# Reshaping a minibinder against cysteine desulfurase

The starting design is a 75-residue helical minibinder that rests its second and third helices against a patch of strands and loops on its target, cysteine desulfurase.

Target sequence: MAFTTTAAVEGSTVFYKVHPSAKRYTLKDNGFTETKSGNFQLIRSLDPTPQRNEGFKLKITITADLKELKMSITTANGLKPMNIFKNEQHEMSKEKYFFLMDGLISRGVLEKVE

Starting binder sequence: NEEEEDEDGGEAEDEYLDEEDLVERLDYLQDRYTDLRRRYRRQGIYESPRLDRIERRWNRAYRRLQRIRRAKRAQ

This is the structural model for those sequences.
């Protein structure tokens, strides 16, 4: 998976980019942690409640210059890619995913590509 | 492509990596796994020794990272 200016998770047609006004503090205030390479990483569970922890994880990495990103949804341990849009059994995870993405948009981290 | 097959010999190397290095190692291995799996799926291949090798390396690094994090929480 390579960094790109716009990105979507597997199976989704909704693309996102880093908000043009985002700053390092914007990312840190929204749960991103700085990596050794200077990139910013966010990991979030797509489980609807904390008690159901077998769910999928969303990982978003943003480059140090704040211009590119990559996104993935994986199984719980973080390795294997998961396409939550492939069937109807993941509706709650899909809802959580869009809820998280909408939150990142409203807080000025990401922007939806129209 | 041939040089990436030899990176599997790093079991002792994970012992010396700090938490931040292990995070980077896991990200690298996930990217390799995802890219190779995607390539194989386009060819109808769903299992391969190379995917298994990357998964084993990933699991080793993950266990080491969790051990480090558990040790830090205990202090």
């Amino acid at each position: 998976m390579a960094f790109t200016t716009t990105a979507a998770v597997e199976g989704s047609t909704v693309f996102y980019k880093v908000h043009p006004s985002a700053k390092r503090y914007t990312l840190k205030d929204n749960g991103f942690t700085e990596t050794k390479s200077g990139n910013f990483q966010l990991i979030r569970s797509l489980d609807p409640t904390p008690q159901r922890n077998e769910g999928f994880k969303l990982k978003i990495t943003i480059t140090a210059d704040l211009k590119e990103l990559k996104m993935s949804i994986t199984t719980a341990n973080g390795l294997k890619p998961m396409n939550i849009f492939k069937n109807e059994q993941h509706e709650m995870s899909k809802e959580k995913y869009f809820f998280l993405m909408d939150g990142l948009i409203s807080r000025g981290v990401l922007e939806k590509v129209e | 492509n041939e040089e990436e097959e030899d990176e599997d010999g790093g079991e002792a190397e994970d012992e010396y990596l700090d938490e931040e290095d292990l995070v980077e190692r896991l990200d690298y291995l996930q990217d390799r796994y995802t890219d190779l799996r995607r390539r194989y799926r386009r060819q109808g291949i769903y299992e391969s020794p190379r995917l298994d090798r990357i998964e084993r390396r990933w699991n080793r690094a993950y266990r080491r990272l969790q051990r480090i994090r558990r040790a830090k929480r205990a202090q």

Along helix 2, the binder's Asp21, Asp27 and Asp31 form salt bridges with target lysines, while its Glu24 and Gln30 supply hydrogen bonds. Binder Tyr33 and Arg37, joined by Glu55 and Trp58 from helix 3, lie against the target loop running from Asn77 to Pro81.

All structures and changes in binding here come from computation, not experiment. Each design is made from the baseline, the best binder so far, and substitutions always refer to the binder.

## 1. D31L+D35I

What is the net effect of D31L+D35I? A large loss in predicted binding. In the baseline's helix 2, Asp31 forms a salt bridge with target Lys70, and Asp35 hydrogen-bonds to the backbone of target Met1. Leucine and isoleucine can do neither, which may explain why the variant has no reliable modelled placement.

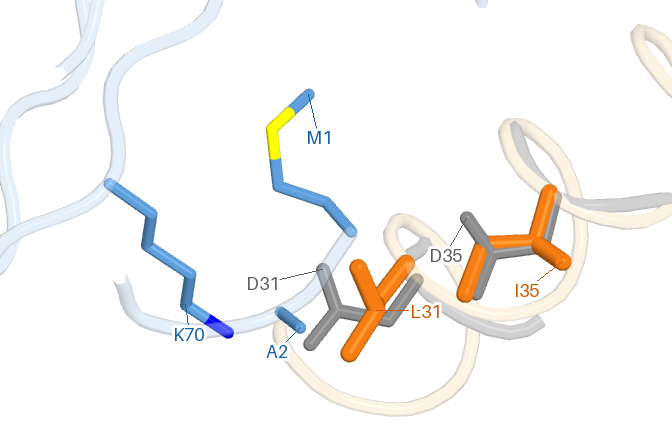
D31L+D35I laid onto the earlier pose near target Met1, Ala2 and Lys70, with old side chains gray, new ones orange and target residues blue. Only one of the repeated predictions is pictured each time, with dashes for its possible hydrogen bonds; the description keeps to bonds found in a majority of the models.

## 2. V23S+D31T

What's the verdict on V23S+D31T? Unfavourable, with much weaker binding predicted. Val23 in helix 2 only grazes target Gln41, whereas Asp31 offers target Lys70 a charge that threonine lacks. The lost salt bridge is the likelier cause, but the substitutions come together and the new pose is uncertain.

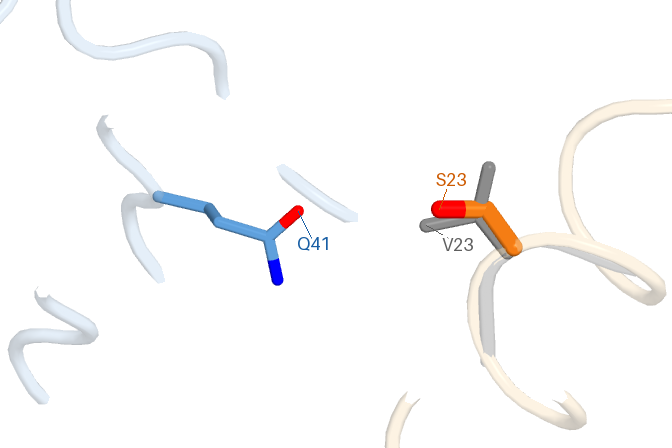
V23S overlaid on the earlier pose beside target Gln41.

## 3. D27Y+E55Q

Does D27Y+E55Q retain, exceed or fall short of the baseline's binding? It is predicted to fall far short. Binder Asp27 pairs with target Lys59 and Lys70, and binder Glu55 pairs with target Lys80 while resting on Leu79. The variant removes both charges and puts a bulky ring opposite the target's strands. Either change could matter, and no dependable pose emerges to distinguish them.

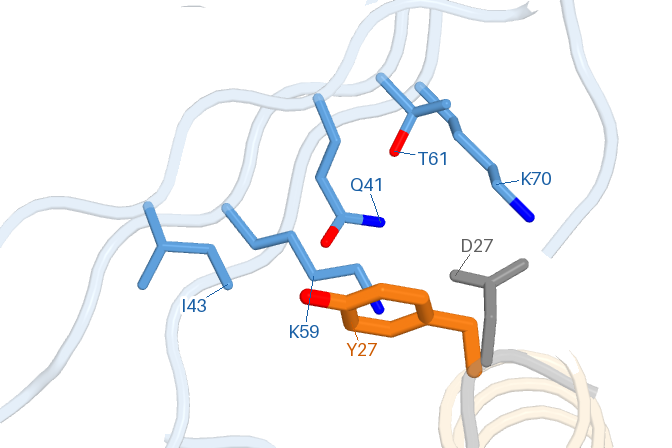
D27Y placed on the earlier pose among target Gln41, Ile43, Lys59, Thr61 and Lys70.

## 4. E24D

What does E24D do to binding overall? Essentially nothing, in the prediction. Glu24 in helix 2 hydrogen-bonds to target Thr35 and Ser37 and to the backbone of Lys36 and Ser37. The shorter aspartate keeps only the bonds to Ser37. Those, with the negative charge, appear to be enough. The baseline stays as it is.

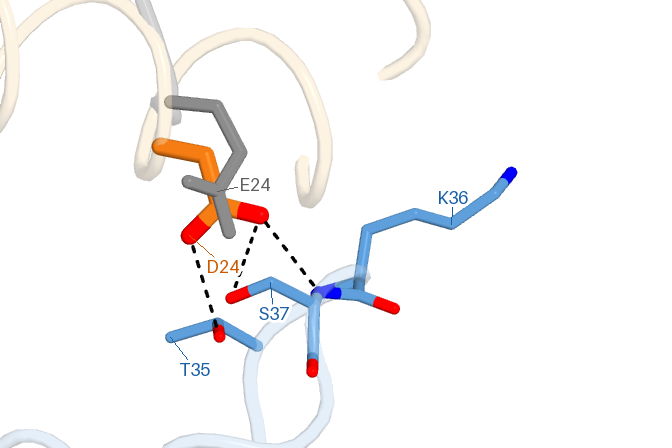
E24D beside target Thr35, Lys36 and Ser37.

## 5. R37F+R38H

How does R37F+R38H fare? Favourably: predicted binding improves. At position 37 in helix 2, phenylalanine takes over arginine's contact with target Pro81. Binder Arg38 has no lasting partner, and its histidine replacement just brushes target Glu10 and Pro81. Binder Thr34 also settles against that proline.

Aromatic rings often stack well on proline, a plausible source of the gain, though neither substitution is tested alone. Both are carried forward.

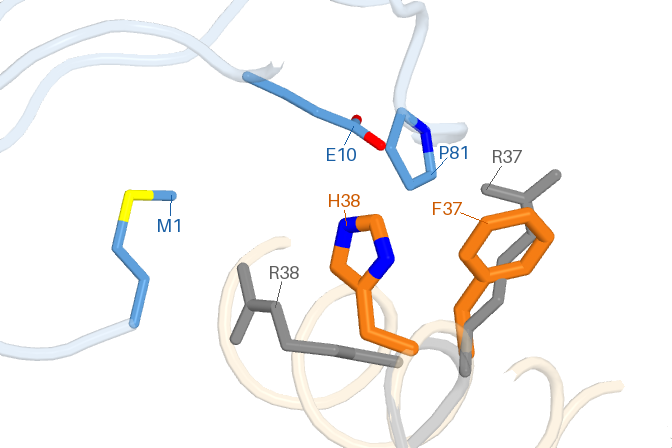
R37F+R38H with target Met1, Glu10 and Pro81.

## 6. D35V+E55K

Does D35V+E55K match, beat or trail the baseline? It trails far behind in computed binding, with no trustworthy pose. Valine cannot reproduce the hydrogen bond from binder Asp35 to the backbone of target Met1. In helix 3, lysine replaces the glutamate paired with target Lys80, potentially turning attraction into repulsion.

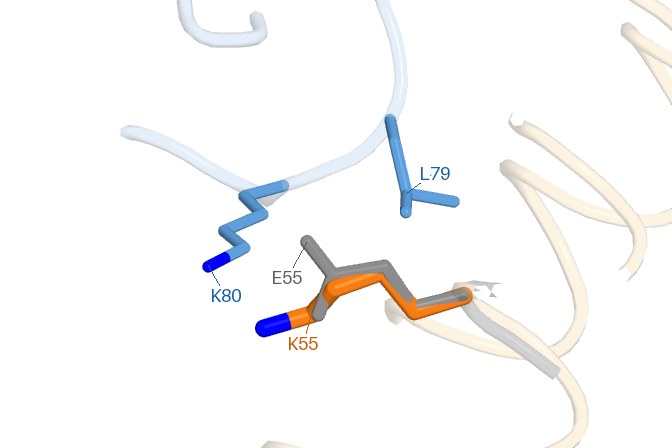
E55K laid onto the earlier pose next to target Leu79 and Lys80.

## 7. E24Q+Q30R

What is the net result of E24Q+Q30R? A large predicted loss. In helix 2, Glu24 hydrogen-bonds to the target's Lys36 and Ser37 loop, while Gln30 bonds to target Lys59 and Ser72 and leans on Leu79. Removing an acid and adding an arginine probably suits this lysine-rich surface poorly, although the variant's placement is too uncertain to show how.

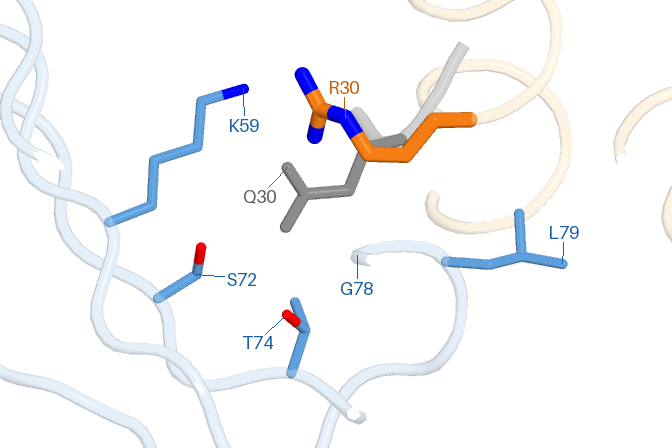
Q30R among target Lys59, Ser72, Thr74, Gly78 and Leu79.

## 8. E20D+W58N

What's the verdict on E20D+W58N? Favourable, with stronger binding expected. In helix 2, Glu20 has no stable contact, but Asp20 rests against target Lys36. In helix 3, Trp58 covers target Asn77, Gly78 and Leu79. Asparagine keeps the Leu79 contact and adds a hydrogen bond to the Asn77 backbone.

Nearby, binder Asn59 gains a hydrogen bond to target Asn77, binder Tyr62 gains one to the backbone of target Ala76, and binder Glu55 packs against target Lys80. Binder Thr34 loses touch with target Pro81. The smaller, polar residue may let helix 3 fit the loop better. Both substitutions join the baseline.

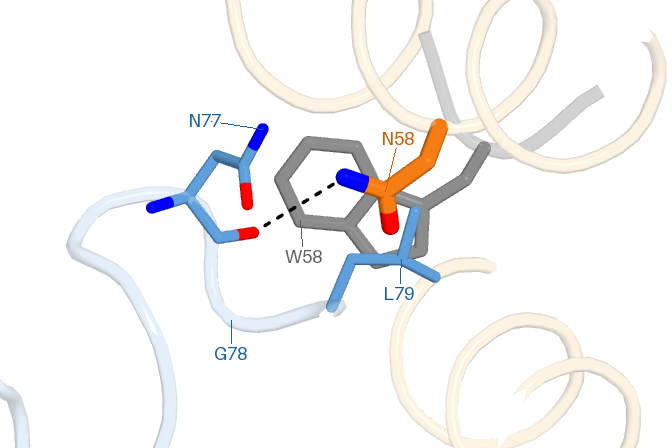
W58N against target Asn77, Gly78 and Leu79.

## 9. Y33A

Does Y33A retain, exceed or fall short of the baseline's binding? It falls far short in the prediction. Tyr33 in helix 2 lies across target Leu79, Lys80 and Pro81, and with alanine there the binder finds no convincing pose. This lone substitution suggests that the large side chain is an anchor, covering a surface that a methyl group cannot reach.

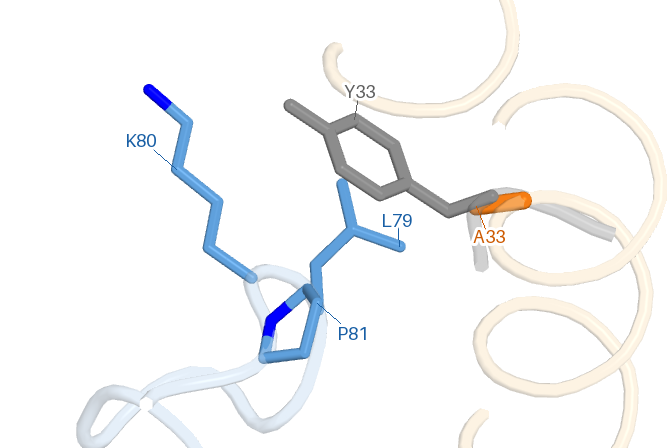
Y33A beside target Leu79, Lys80 and Pro81.

## 10. D31V+Y33R

Where does D31V+Y33R leave binding? Much weaker, by the computation, and without a reliable pose. Valine gives up the salt bridge to target Lys70. Arginine replaces the ring lying on target Leu79, Lys80 and Pro81 with a flexible, positive side chain. Design 9 suggests that losing the ring could be enough by itself.

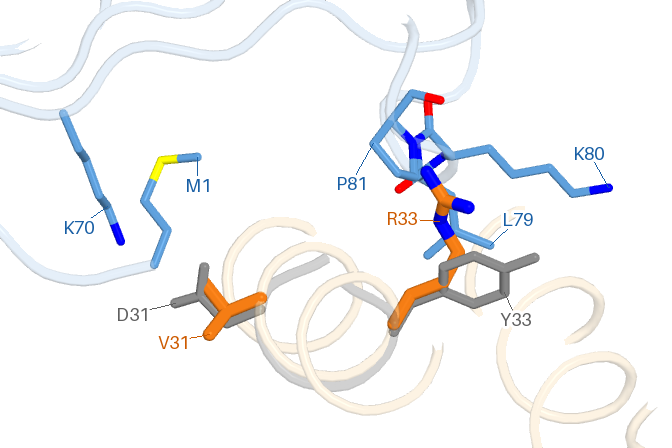
D31V+Y33R overlaid on the earlier pose with target Met1, Lys70, Leu79, Lys80 and Pro81.

## 11. E2D

How does E2D fare? Neutrally: predicted binding is about the same. Position 2 sits in a loop at the binder's N-terminus, where neither glutamate nor aspartate keeps contact with the target. The substitution is not kept.

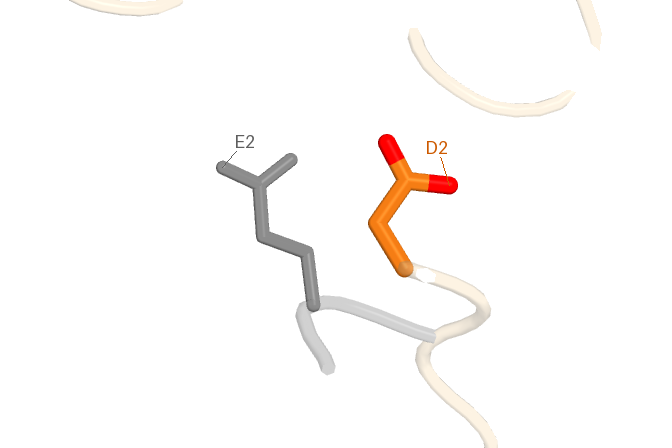
E2D with the old binder laid onto the new pose and no target residue near enough to draw.

## 12. D20E

Does D20E match, beat or trail the baseline? It roughly matches it in modelled binding. Restoring glutamate reduces the packing against target Lys36 to a glancing touch. Further along helix 2, Arg41 loses a salt bridge with target Glu10 and comes near the like-charged target Lys86. Since this reversal costs so little, W58N probably accounts for the gain in design 8. The baseline keeps Asp20.

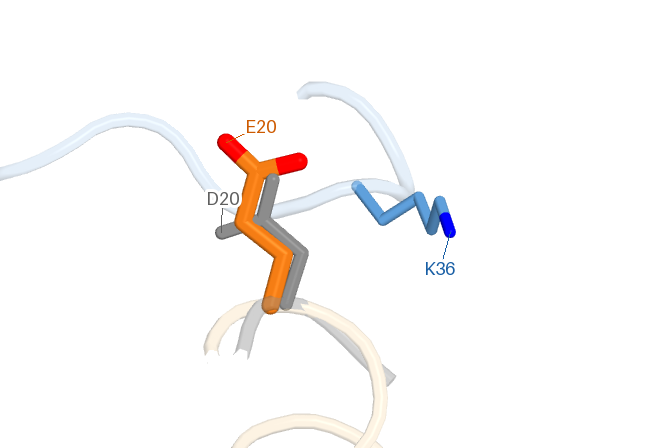
D20E next to target Lys36.

## 13. E24R

What is the net effect of E24R? A steep drop in predicted binding. Glutamate's hydrogen bonds to target Thr35, Lys36 and Ser37 disappear, and arginine brings a positive charge close to Lys36. Binder Asp21 also stops packing against that lysine. With aspartate tolerated in design 4, charge and the ability to accept hydrogen bonds seem more important here than exact reach.

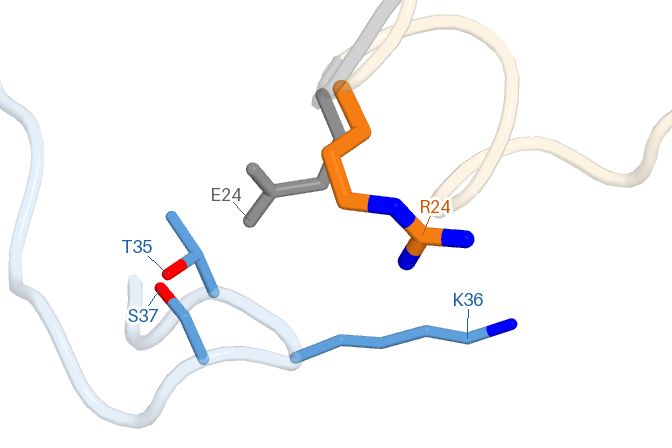
E24R beside target Thr35, Lys36 and Ser37.

## 14. N58Y

What's the verdict on N58Y? Favourable: computed binding improves. Binder Asn58 bonds to the backbone of target Asn77 and touches Leu79. Tyrosine bonds to the backbones of both Asn77 and Gly78 and packs along Asn77, Gly78 and Leu79. It appears to combine tryptophan's coverage with asparagine's hydrogen bonding.

Elsewhere, binder Asp27 trades a hydrogen bond to target Gln41 for a renewed salt bridge with target Lys70. Binder Glu55 loses its packing against target Lys80, and binder Tyr62 its bond to target Ala76. Tyr58 enters the baseline.

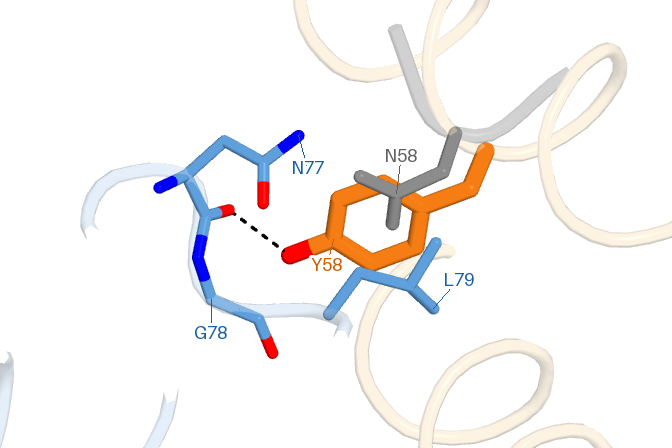
N58Y against target Asn77, Gly78 and Leu79.

## 15. E5A+D35E

Does E5A+D35E retain, exceed or fall short of the baseline's binding? It is predicted to retain it. Position 5, in the binder's opening loop, has no persistent target contact before or after. In helix 2, Glu35 drops aspartate's hydrogen bond to the backbone of target Met1, so that bond looks dispensable. Neither substitution is carried forward.

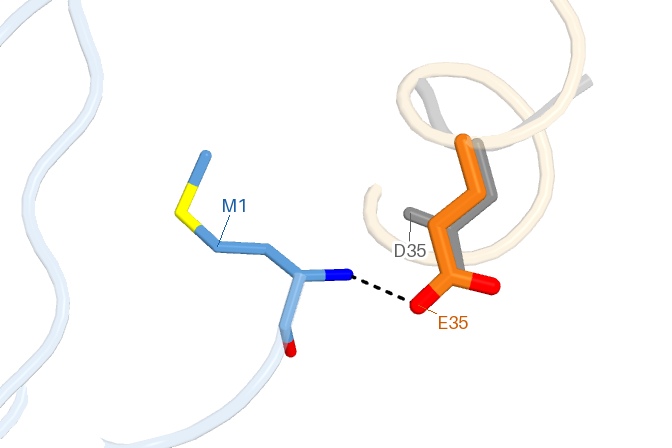
D35E near target Met1.

## 16. D27N+F37Y

What does D27N+F37Y do on balance? No net effect is predicted. In helix 2, Asn27 replaces the salt bridges to target Lys59 and Lys70 with hydrogen bonds to target Gln41 and Lys59. Binder Tyr37 sits on target Pro81 as phenylalanine does. The new hydrogen bonds may offset the lost charge, though the pairing could hide opposing effects. The baseline is unchanged.

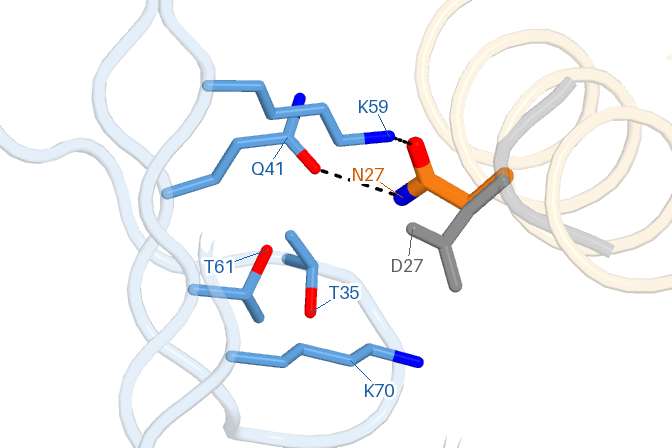
D27N among target Thr35, Gln41, Lys59, Thr61 and Lys70.

## 17. D35E+Y58W

How does D35E+Y58W fare? Unfavourably, with far weaker binding expected. Binder Glu35 again loses the bond to target Met1. Tryptophan still covers target Asn77, Gly78 and Leu79 but lacks tyrosine's bonds to their backbone, and binder Asn59 and Tyr62 both let go of Asn77. Because D35E is tolerated in design 15, Y58W is the likelier cause.

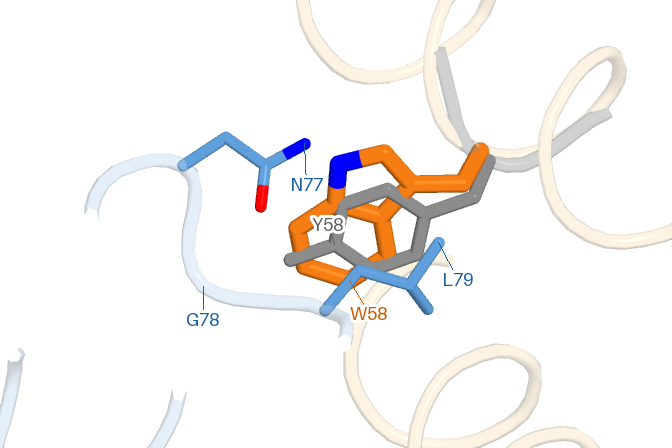
Y58W beside target Asn77, Gly78 and Leu79.

## 18. R41M+E55Q

Does R41M+E55Q match, beat or trail the baseline? It trails in predicted binding. In helix 2, methionine loses Arg41's salt bridge with target Glu10 and finds no steady partner. In helix 3, Gln55 stays against target Leu79 but loses the salt bridge with target Lys80. At least one of these charge pairs probably contributes.

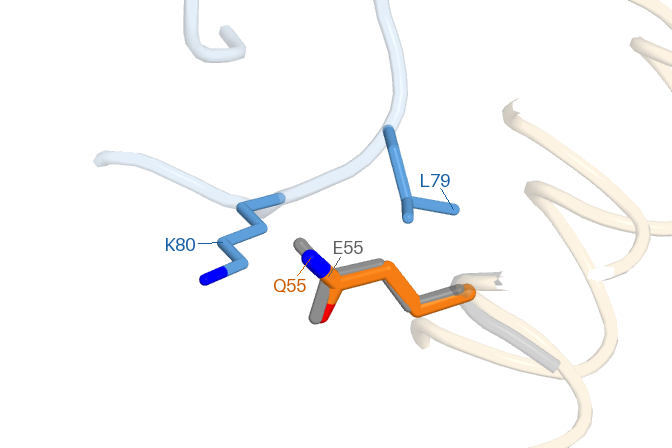
E55Q next to target Leu79 and Lys80.

## 19. D21G+Y58W

What is the net effect of D21G+Y58W? A large loss in modelled binding. Asp21 in helix 2 packs and pairs its charge with target Lys36, which glycine scarcely reaches. Tryptophan again forfeits the backbone bonds to target Asn77 and Gly78, and binder Asn59 and Tyr62 lose their Asn77 contacts, although binder Gln30 gains packing against target Leu79. The echo of design 17 points to Y58W, but D21G may add to the loss.

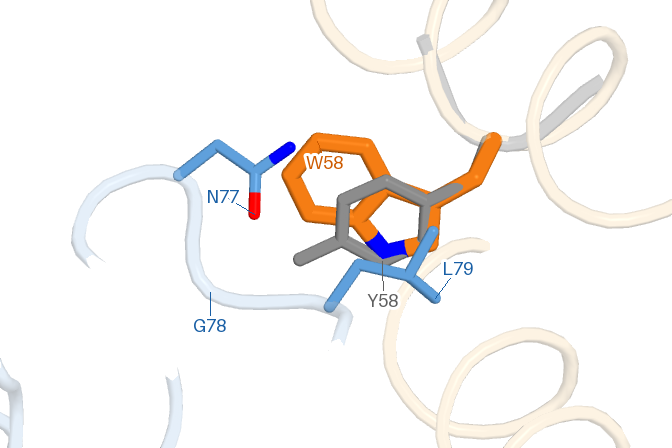
Y58W with target Asn77, Gly78 and Leu79.

## What this target wants from a binder

The best binder is design 14, which differs from the start by E20D+R37F+R38H+W58Y. Its predicted binding is far better than the starting design's, and its interface is modelled with confidence.

Final binder sequence: NEEEEDEDGGEAEDEYLDEDDLVERLDYLQDRYTDLFHRYRRQGIYESPRLDRIERRYNRAYRRLQRIRRAKRAQ

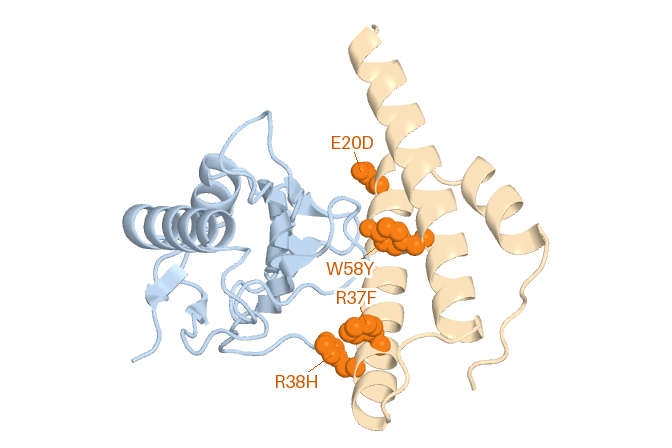
The whole final complex, with the target pale blue, the binder pale orange and side chains that differ from the start as orange spheres.

The predictions favor aromatic side chains along the target loop from Asn77 to Pro81. Binder Tyr33 appears to be an anchor, and either phenylalanine or tyrosine at binder position 37 suits target Pro81. At binder position 58, tyrosine does best, apparently because it both covers the loop and hydrogen-bonds to its backbone, with Asn59 and Tyr62 in support.

They also favor acidic and polar groups opposite the target's lysines. Binder position 24 accepts either acid, and position 27 tolerates asparagine, at least alongside F37Y. Binder Asp21, Gln30, Asp31 and Glu55 look worth keeping, as does Arg41 opposite target Glu10, though the evidence for each comes from paired substitutions. Binder positions 2, 5, 20 and 35 allow at least modest changes.

The predictions argue against removing the ring at binder position 33, returning to tryptophan at 58, swapping lysine-facing acids for hydrophobic residues, or pointing positive side chains at the target's lysines.